# Editing an antibody Fv against a DUF2255 family protein

The target is a DUF2255 family protein from a Chloroflexota bacterium: MTERFPADIQALLAQAEEIEIVTSEHDQGPRHVTIIWPVVDDQGHVLVRSVRGTRGRWFREAVANPSVAILVDGREIPATALVATDEERVAAASRGYRSKYPPGPSVDAMLRDRVLGTTLELVPR

The starting Fv, with VH and VL each numbered sequentially: VH: QVQLQQSGPELVRPGVSVKISCKGSGHNFTNYVIHWVRQSHVKSLEWIGVISPLVDYDNYNQRFKGKATMTVDKSSSTAYLELARLTSEDSAIYYCSRDHPFRGSALDYWGQGTTLTVSS VL: DIMLTQSPLSLPVSLGDQASISCRSSQGLLGSGGNNYLEWYLQKPGQSPKLLIYKGSNRASGVPDRFSGSGSGTDFILKISRVEAEDLGVYYCFQSYDYPYTFGGGTKLEIK

A model of the two together, with the target as the first chain:
């Protein structure tokens, strides 16, 4: 059973408008930091998506090396990035983006079909 | 340094079209969305619309649909605003501005403005 | 459209005074994540607008701490604790809560 982040971390991520994800090609390689938008669904899944789709460096790195980290509120939180292969988590991410953020260019781009396949769940590491 | 450099002032007769450019430098142009805003003596600041260089996305203020057309050329890091069937009502200063897609809706850098004068 | 009403339209001050500028929105601007989608800009004579405050209360990079934004929902205030000559110009509020995005009518800060 995949472990959930603690409730206080879930609340922090649900409230944060933006976070930073730390990715690298491999564990000893250069670290790359990218601003992304997190959503937390009603089951406590932390979901993220690449607005650049599969061309996003952070997405490609997170798929190739799932050992990532979340930077939020001055904290670095270790995480594992898992590709969301099921329509339920993809739809949950889309609902999350639609409800958390007002209408705008970024949220509208996140809801487009061509980026839905870049949905990742972040879990504790 | 981040810079948005706009094309120079335009003086035109009614009924023609004009195309204003906004060239970005000092940043990764495709990481930001471009907003267009106009400023007139009568209505002050008005938001025209937004266009994303990264995704095929735009949104227009309904008041400017049919008047304004926004495009982007990624290879030259340049956004364009075309204004059609110009009247004296279109005389204004036109600004481009950038907004980071995930840092909130903050227009953190603005072009210097392009003055459009439509005279009869 | 969301209307933003600024007051006063003109605010004469002496250098060193405190100044307060109000922006009232016809609709709430507070998102479900707890952020207010309201910004403040300063336009000095002959210049483009410059970002001062975003999300209601956050100072943009390089903005002096004498500027502060407050308020939530429909009522927002920009305060300048000690006005300096470089602060003179027209202040605008701006909402990015819903399309079309809209500006307030402006408040001119000027010397008495």
């Amino acid at each position: 059973m995949t472990e959930r982040f603690p409730a206080d971390i879930q609340a922090l991520l649900a409230q944060a408008e933006e976070i930073e994800i730390v990715t690298s090609e491999h564990d000893q390689g250069p670290r790359h930091v990218t601003i992304i938008w997190p959503v937390v669904d009603d089951q406590g899944h932390v979901l993220v998506r690449s607005v650049r789709g599969t061309r996003g460096r952070w997405f490609r790195e997170a798929v190739a090396n799932p050992s990532v980290a979340i930077l939020v509120d001055g904290r670095e939180i270790p995480a594992t990035a898992l590709v969301a292969t099921d329509e339920e988590r993809v739809a949950a991410a889309s609902r999350g983006y639609r409800s958390k953020y007002p209408p705008g260019p970024s949220v509208d781009a996140m809801l487009r079909d061509r980026v839905l396949g870049t949905t990742l769940e972040l879990v504790p590491r | 340094q981040v810079q948005l450099q706009q094309s120079g002032p335009e003086l035109v007769r009614p009924g023609v079209s004009v195309k204003i450019s906004c060239k970005g430098s000092g940043h990764n142009f495709t990481n930001y969305v471009i907003h267009w805003v106009r400023q007139s003596h009568v209505k002050s600041l008005e938001w025209i619309g937004v266009i994303s260089p990264l995704v095929d996305y735009d949104n227009y203020n309904q008041r400017f649909k049919g008047k304004a057309t926004m495009t982007v050329d990624k290879s030259s890091s340049t956004a364009y605003l075309e204004l059609a069937r110009l009247t004296s009502e279109d005389s204004a200063i036109y600004y481009c501005s950038r907004d980071h897609p995930f840092r909130g809706s903050a227009l953190d850098y603005w072009g210097q403005g392009t003055t459009l004068t439509v005279s009869s | 459209d969301i209307m933003l009403t600024q007051s006063p339209l003109s605010l004469p001050v002496s250098l060193g005074d405190q100044a307060s500028i109000s922006c009232r929105s016809s609709q709430g601007l507070l998102g479900s994540g707890g952020n207010n989608y309201l910004e403040w800009y300063l336009q000095k004579p002959g210049q483009s607008p410059k970002l001062l405050i975003y999300k209601g209360s956050n100072r943009a990079s390089g903005v002096p701490d004498r500027f502060s934004g407050s308020g939530s929902g429909t009522d927002f205030i920009l305060k300048i604790s000690r006005v300096e000559a470089e602060d003179l110009g027209v202040y605008y509020c701006f909402q990015s809560y819903d399309y079309p995005y809209t500006f307030g009518g402006g408040t001119k800060l000027e010397i008495k």

All structures and binding outcomes here are computational estimates, and none has been measured.

## Step 1. VH F102Y + VL Y37S

The first step adds a hydroxyl to VH F102 in CDR-H3 and removes the ring of VL Y37 in CDR-L1. Neither has assignable contacts, because the starting Fv cannot be placed reliably on the target. Predicted binding is weaker. The variant's placement is also uncertain, and the effects of the two edits cannot be separated.

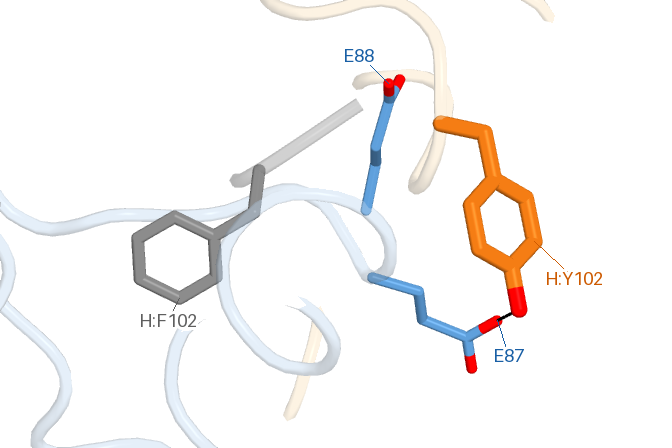
VH F102Y near target E87 and E88, with the parent laid onto the variant's pose, the old side chain gray, the new one orange and target residues blue. These views use one predicted model apiece and draw its polar contacts as dashes; some don't hold up in repeat predictions, and the text doesn't count them.

## Step 2. VH L54E

Glutamate replaces VH L54, a hydrophobic CDR-H2 residue with no established partners. The edit weakens predicted binding. No dependable pose emerges to show how the negative charge acts.

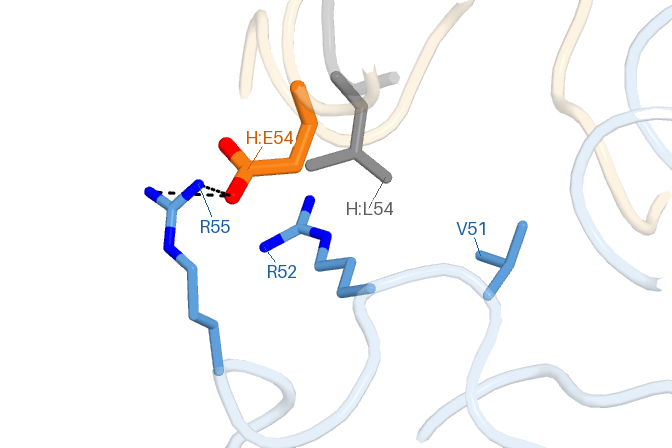
VH L54E beside target V51, R52 and R55.

## Step 3. VH D56L + VL S32F

Two polar residues with unknown contacts, VH D56 in CDR-H2 and VL S32 in CDR-L1, become hydrophobic. Together the edits give weaker predicted binding. Losing polar groups may matter, but the complex remains too uncertain to support an explanation.

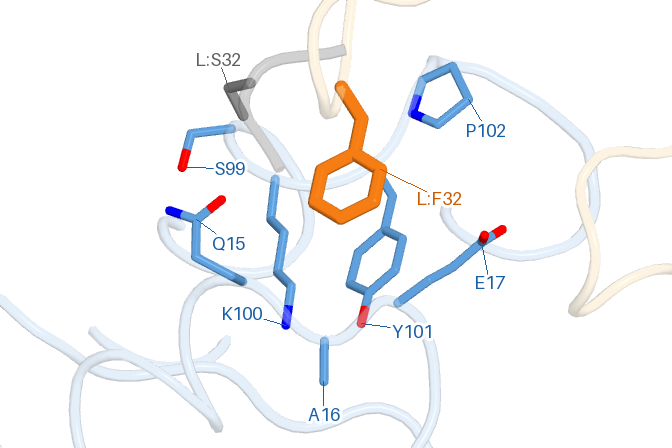
VL S32F among target Q15 to E17 and S99 to P102.

## Step 4. VL Y37W

VL Y37, still without defined partners, trades its phenol for a larger indole. Binding is predicted to be weaker than for the parent sequence. The docking stays unresolved, leaving the cause open.

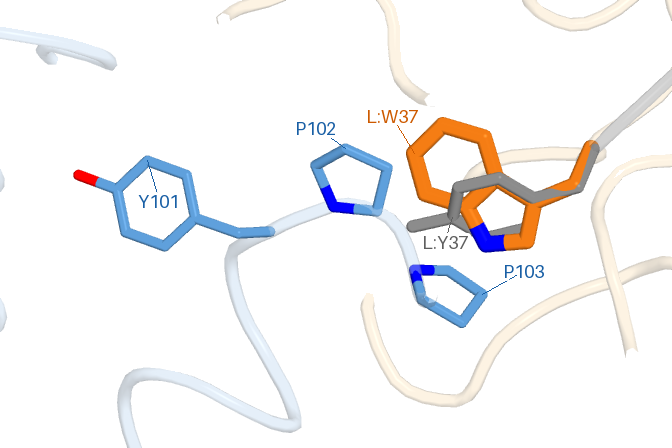
VL Y37W near target Y101, P102 and P103, with the parent laid onto the variant's pose.

## Step 5. VH L54K

VH L54, whose contacts remain undefined, now takes a positive charge. Predicted binding weakens, and the starting Fv remains the parent sequence. There is again no trustworthy pose, although losses with both charges suggest that this position prefers a hydrophobic side chain.

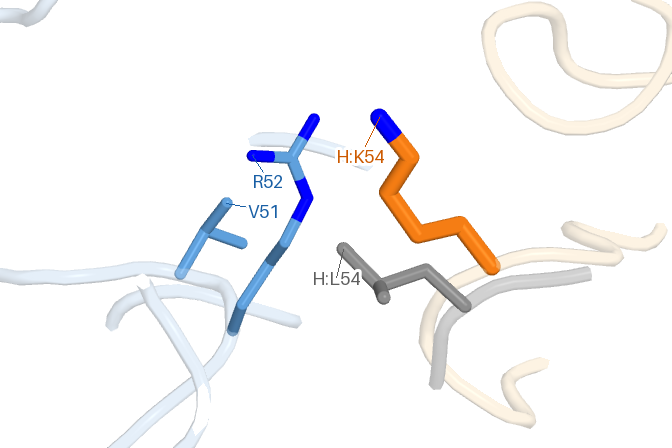
VH L54K beside target V51 and R52.

## Step 6. VL G33N

This edit gives an amide side chain to VL G33 in CDR-L1, which has no assignable contacts. Predicted binding is stronger, and the variant becomes the parent sequence.

The Fv now adopts a credible pose, in which VL N33 hydrogen-bonds to target E17 and rests against target K100. An amide can donate a hydrogen bond to a carboxylate, which may explain the gain. Replacing glycine may also make the loop less flexible.

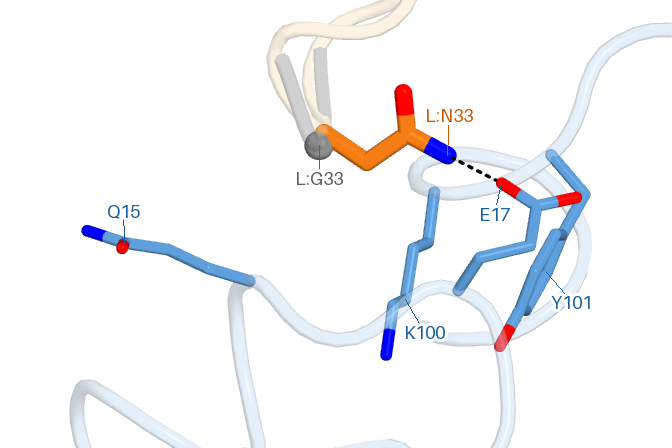
VL G33N with target Q15, E17, K100 and Y101.

## Step 7. VH Y57F

Phenylalanine removes only the hydroxyl of VH Y57, a CDR-H2 residue that lies against target P105, D108 and R112 and hydrogen-bonds to D108. The result is weaker predicted binding. The variant can no longer be placed with confidence, suggesting that the hydroxyl's bond to target D108 helps to position the Fv.

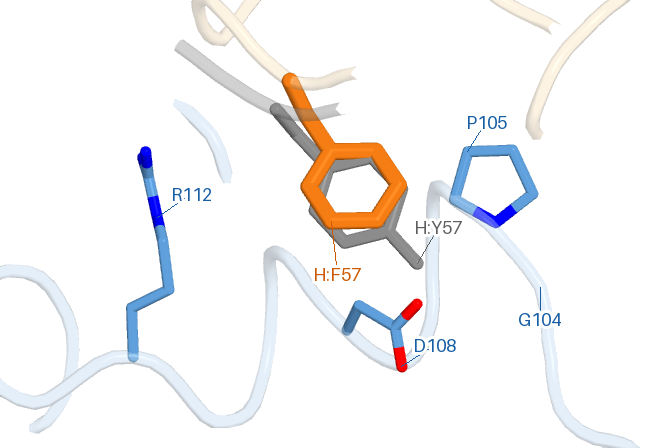
VH Y57F with target G104, P105, D108 and R112.

## Step 8. VL Y37A

VL Y37 hydrogen-bonds to target E17 and packs against target P102, and alanine cuts it back to a methyl group. Predicted binding is far weaker. The pose becomes uncertain, plausibly because alanine offers neither a donor for the glutamate nor a broad surface for the proline.

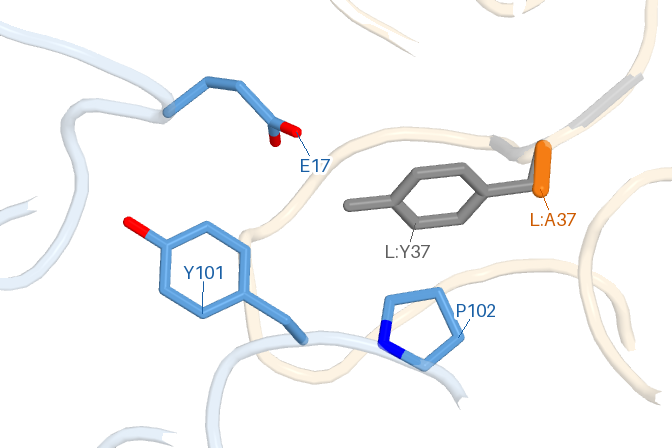
VL Y37A near target E17, Y101 and P102, with the variant laid onto the parent's pose.

## Step 9. VH P101F

Phenylalanine replaces VH P101 in CDR-H3, which meets target S106 through a backbone hydrogen bond. Predicted binding becomes far stronger, and the edit joins VL G33N in the parent sequence.

VH F101 keeps the backbone bond and packs against target V51, P105 and S106. Its ring probably covers a largely nonpolar patch that proline cannot reach. This appears to outweigh the packing lost between VH L54 and target R52, and between VH F102 and target S106 and M110.

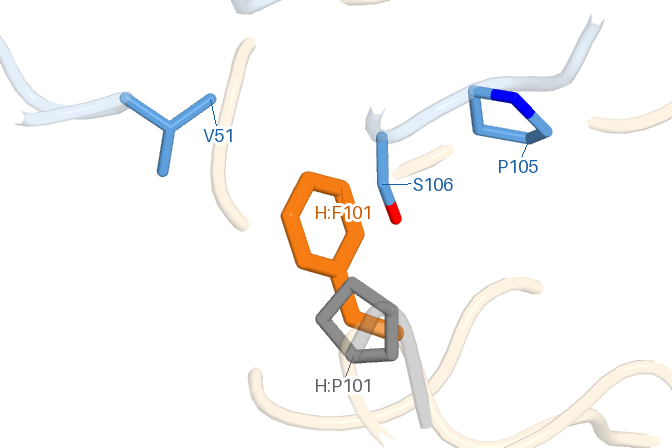
VH P101F with target V51, P105 and S106.

## Step 10. VH N31D + VL N33K

Two asparagines become charged. VH N31 in CDR-H1 has no consistent target contact, while VL N33 now touches target K100 and hydrogen-bonds to its backbone. The pair makes predicted binding far weaker.

VH D31 finds no stable partner, and VL K33 stays against target K100 without the hydrogen bond. VH V55, Y57 and F101 lose packing with target A109, R112 and P105, respectively, although VH R103 reaches target E18 and VL Y99 bonds to target D108. Repulsion between the lysines is a plausible cause, but neither edit is tested alone.

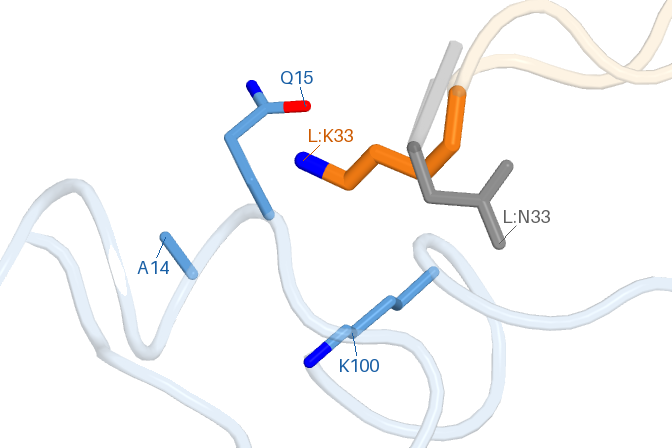
VL N33K with target A14, Q15 and K100.

## Step 11. VH G104L + VL S96T

Both edits enlarge small residues. VH G104 in CDR-H3 only grazes target E17, as VL S96 in CDR-L3 does target P102 and P103. Stronger predicted binding follows, and both edits are carried forward.

VH L104 packs against target E17 and W37, whereas VL T96 stays peripheral. VH R103 gains contact with target E18, and VL Y37 recovers its bond to target E17. Meanwhile, VL N33 loses its bond to the target K100 backbone, and VL Y97 its packing against target P102. Burying leucine beside tryptophan could explain the gain, although a contribution from threonine cannot be excluded.

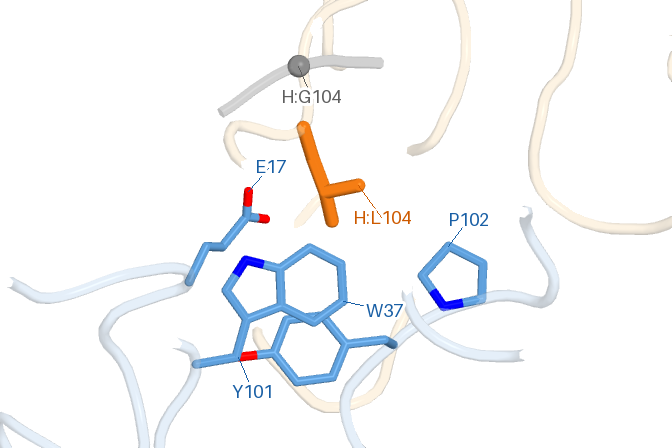
VH G104L with target E17, W37, Y101 and P102.

## Step 12. VH L54R + VH R103Y

In the parent sequence, VH L54 again lies against target R52, and VH R103 in CDR-H3 against target E18 and I35. With arginine and tyrosine in their respective places, predicted binding is far weaker.

VH Y103 keeps the same neighbours, but VH R54 scarcely reaches target R52, and VH F101 loses its packing with target P105. The pair puts a positive charge beside a target arginine and removes one beside a target glutamate, so either edit could be costly.

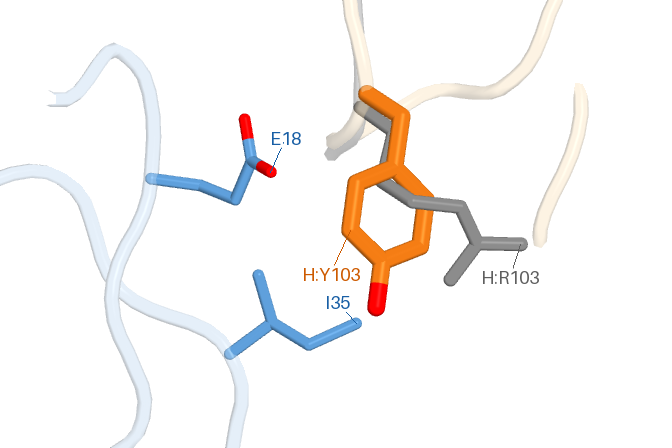
VH R103Y with target E18 and I35.

## Step 13. VL Y37L

Leucine replaces VL Y37, which bonds to target E17 and covers target P102. Binding is predicted to weaken.

VL L37 retains the proline contact but cannot form the hydrogen bond. VH F102 and L104 gain packing with target W37 and P102, respectively, while VH D56 and Y57 lose contacts with target R112, and VH F101 with target P105. Hydrophobic contact alone seems insufficient at this position.

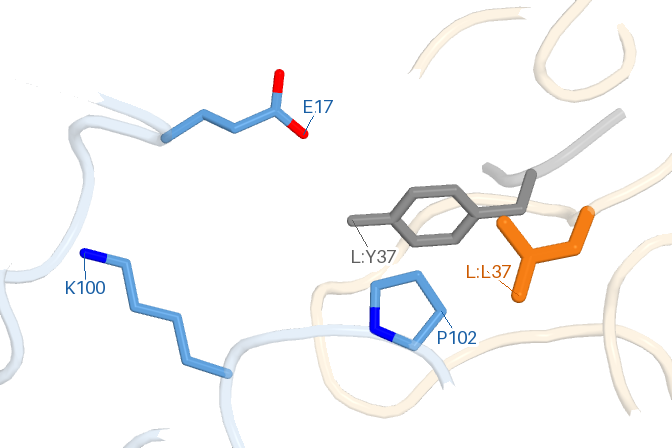
VL Y37L with target E17, K100 and P102.

## Step 14. VL Y37W

The edit of step 4 recurs, now with VL Y37 bonded to target E17 and packed against target P102. Predicted binding is weaker in this background too.

VL W37 meets the proline but makes no bond to the glutamate. VH F102 gains packing with target W37, and VH F101 loses it with target P105. The indole's donor is probably misplaced for target E17, so tyrosine appears to combine shape and hydrogen bonding better than any replacement tried.

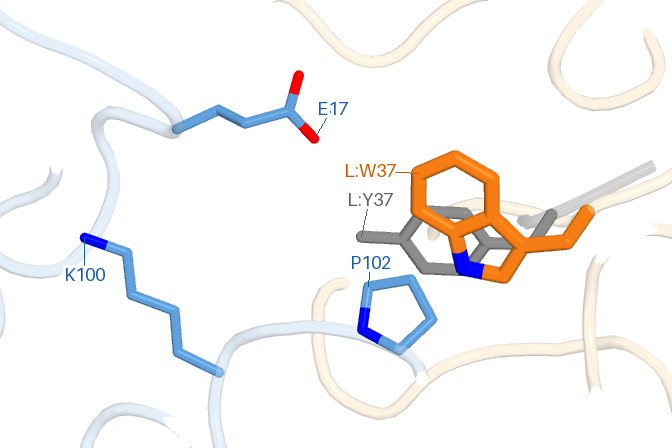
VL Y37W with target E17, K100 and P102.

## Step 15. VL D98N

This edit neutralises VL D98, a CDR-L3 residue that brushes target P103. Predicted binding is essentially unchanged, and the parent sequence is retained. VL N98 is equally peripheral, so the charge probably matters little.

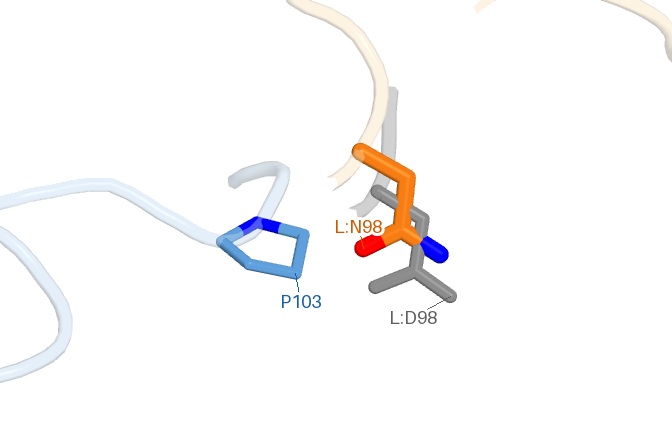
VL D98N beside target P103.

## Step 16. VL Y97G

Glycine removes the side chain of VL Y97 in CDR-L3, which has only glancing contact with target P102 and P103. Predicted binding stays about the same, and the edit is not kept. VL G97 skims the same prolines, suggesting that this ring contributes little to the interface.

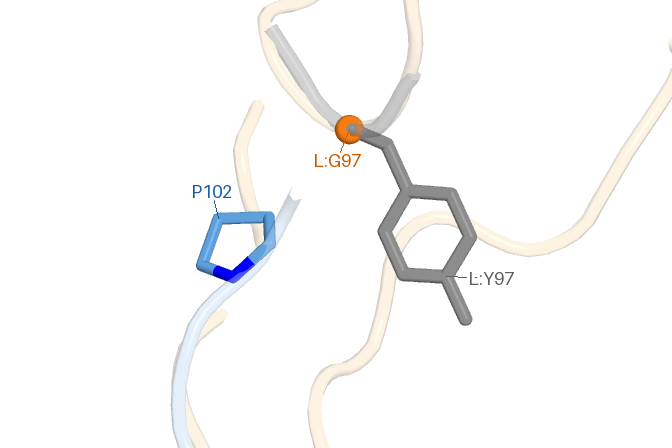
VL Y97G beside target P102.

## Step 17. VH V55Y

Tyrosine replaces VH V55 in CDR-H2, which fits against target V51 and A109 and makes a backbone hydrogen bond to target R112. Predicted binding comes out weaker.

VH Y55 bonds to the backbone of target P105 and A109 and packs against both, as well as target R112. However, the contact with target V51 and the original backbone bond disappear, and VH Y57 no longer packs against target R112. The larger ring probably disturbs an arrangement worth more than its new contacts.

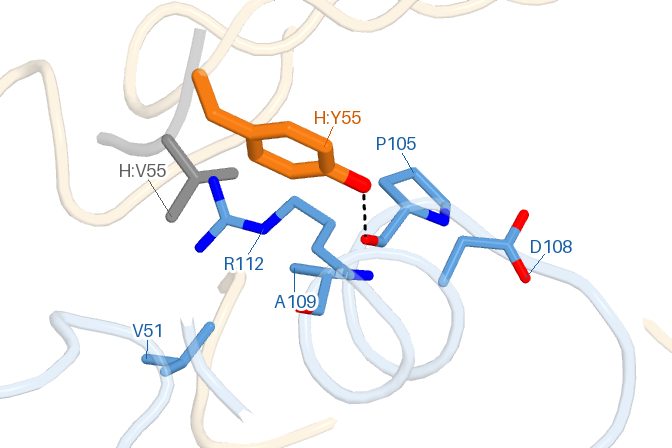
VH V55Y with target V51, P105, D108, A109 and R112.

## The resulting design and the target's preferences

The best design carries VH P101F + VH G104L + VL G33N + VL S96T. Its predicted binding is far stronger than that of the starting Fv, and its interface is modelled with confidence.

Its sequence is: VH: QVQLQQSGPELVRPGVSVKISCKGSGHNFTNYVIHWVRQSHVKSLEWIGVISPLVDYDNYNQRFKGKATMTVDKSSSTAYLELARLTSEDSAIYYCSRDHFFRLSALDYWGQGTTLTVSS VL: DIMLTQSPLSLPVSLGDQASISCRSSQGLLGSNGNNYLEWYLQKPGQSPKLLIYKGSNRASGVPDRFSGSGSGTDFILKISRVEAEDLGVYYCFQTYDYPYTFGGGTKLEIK

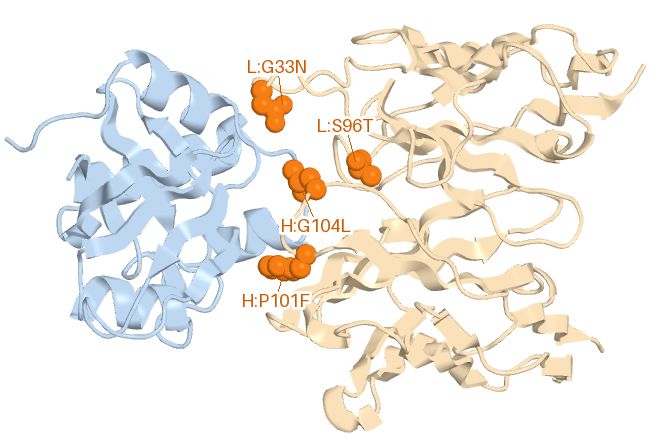
The whole final complex, with the target pale blue, the binder pale orange and side chains that differ from the start as orange spheres.

Around target E17, the predictions favor hydrogen-bond donors. VL N33, N35 and Y37 bond to this glutamate, and VL K55 adds a salt bridge. Tyrosine suits VL 37 especially well, probably because it also covers target P102. Nearby, VL S32 and Y101 bond to the target backbone at S99 and P103, respectively.

Around target V51 and P105 to R112, they favor fitted packing supported by hydrogen bonds: phenylalanine at VH 101, compact valine at VH 55, and tyrosine at VH 57 with its hydroxyl directed to target D108. Leucine at VH 104 appears to suit target W37, and arginine at VH 103 target E18, although both inferences rest on paired edits.

The predictions argue against charge at VH 54, a bulky ring at VH 55, and replacing the tyrosines at VH 57 or VL 37. Lysine at VL 33 is also suspect, whereas the peripheral VL 97 and VL 98 tolerate the edits tried with little change in predicted binding.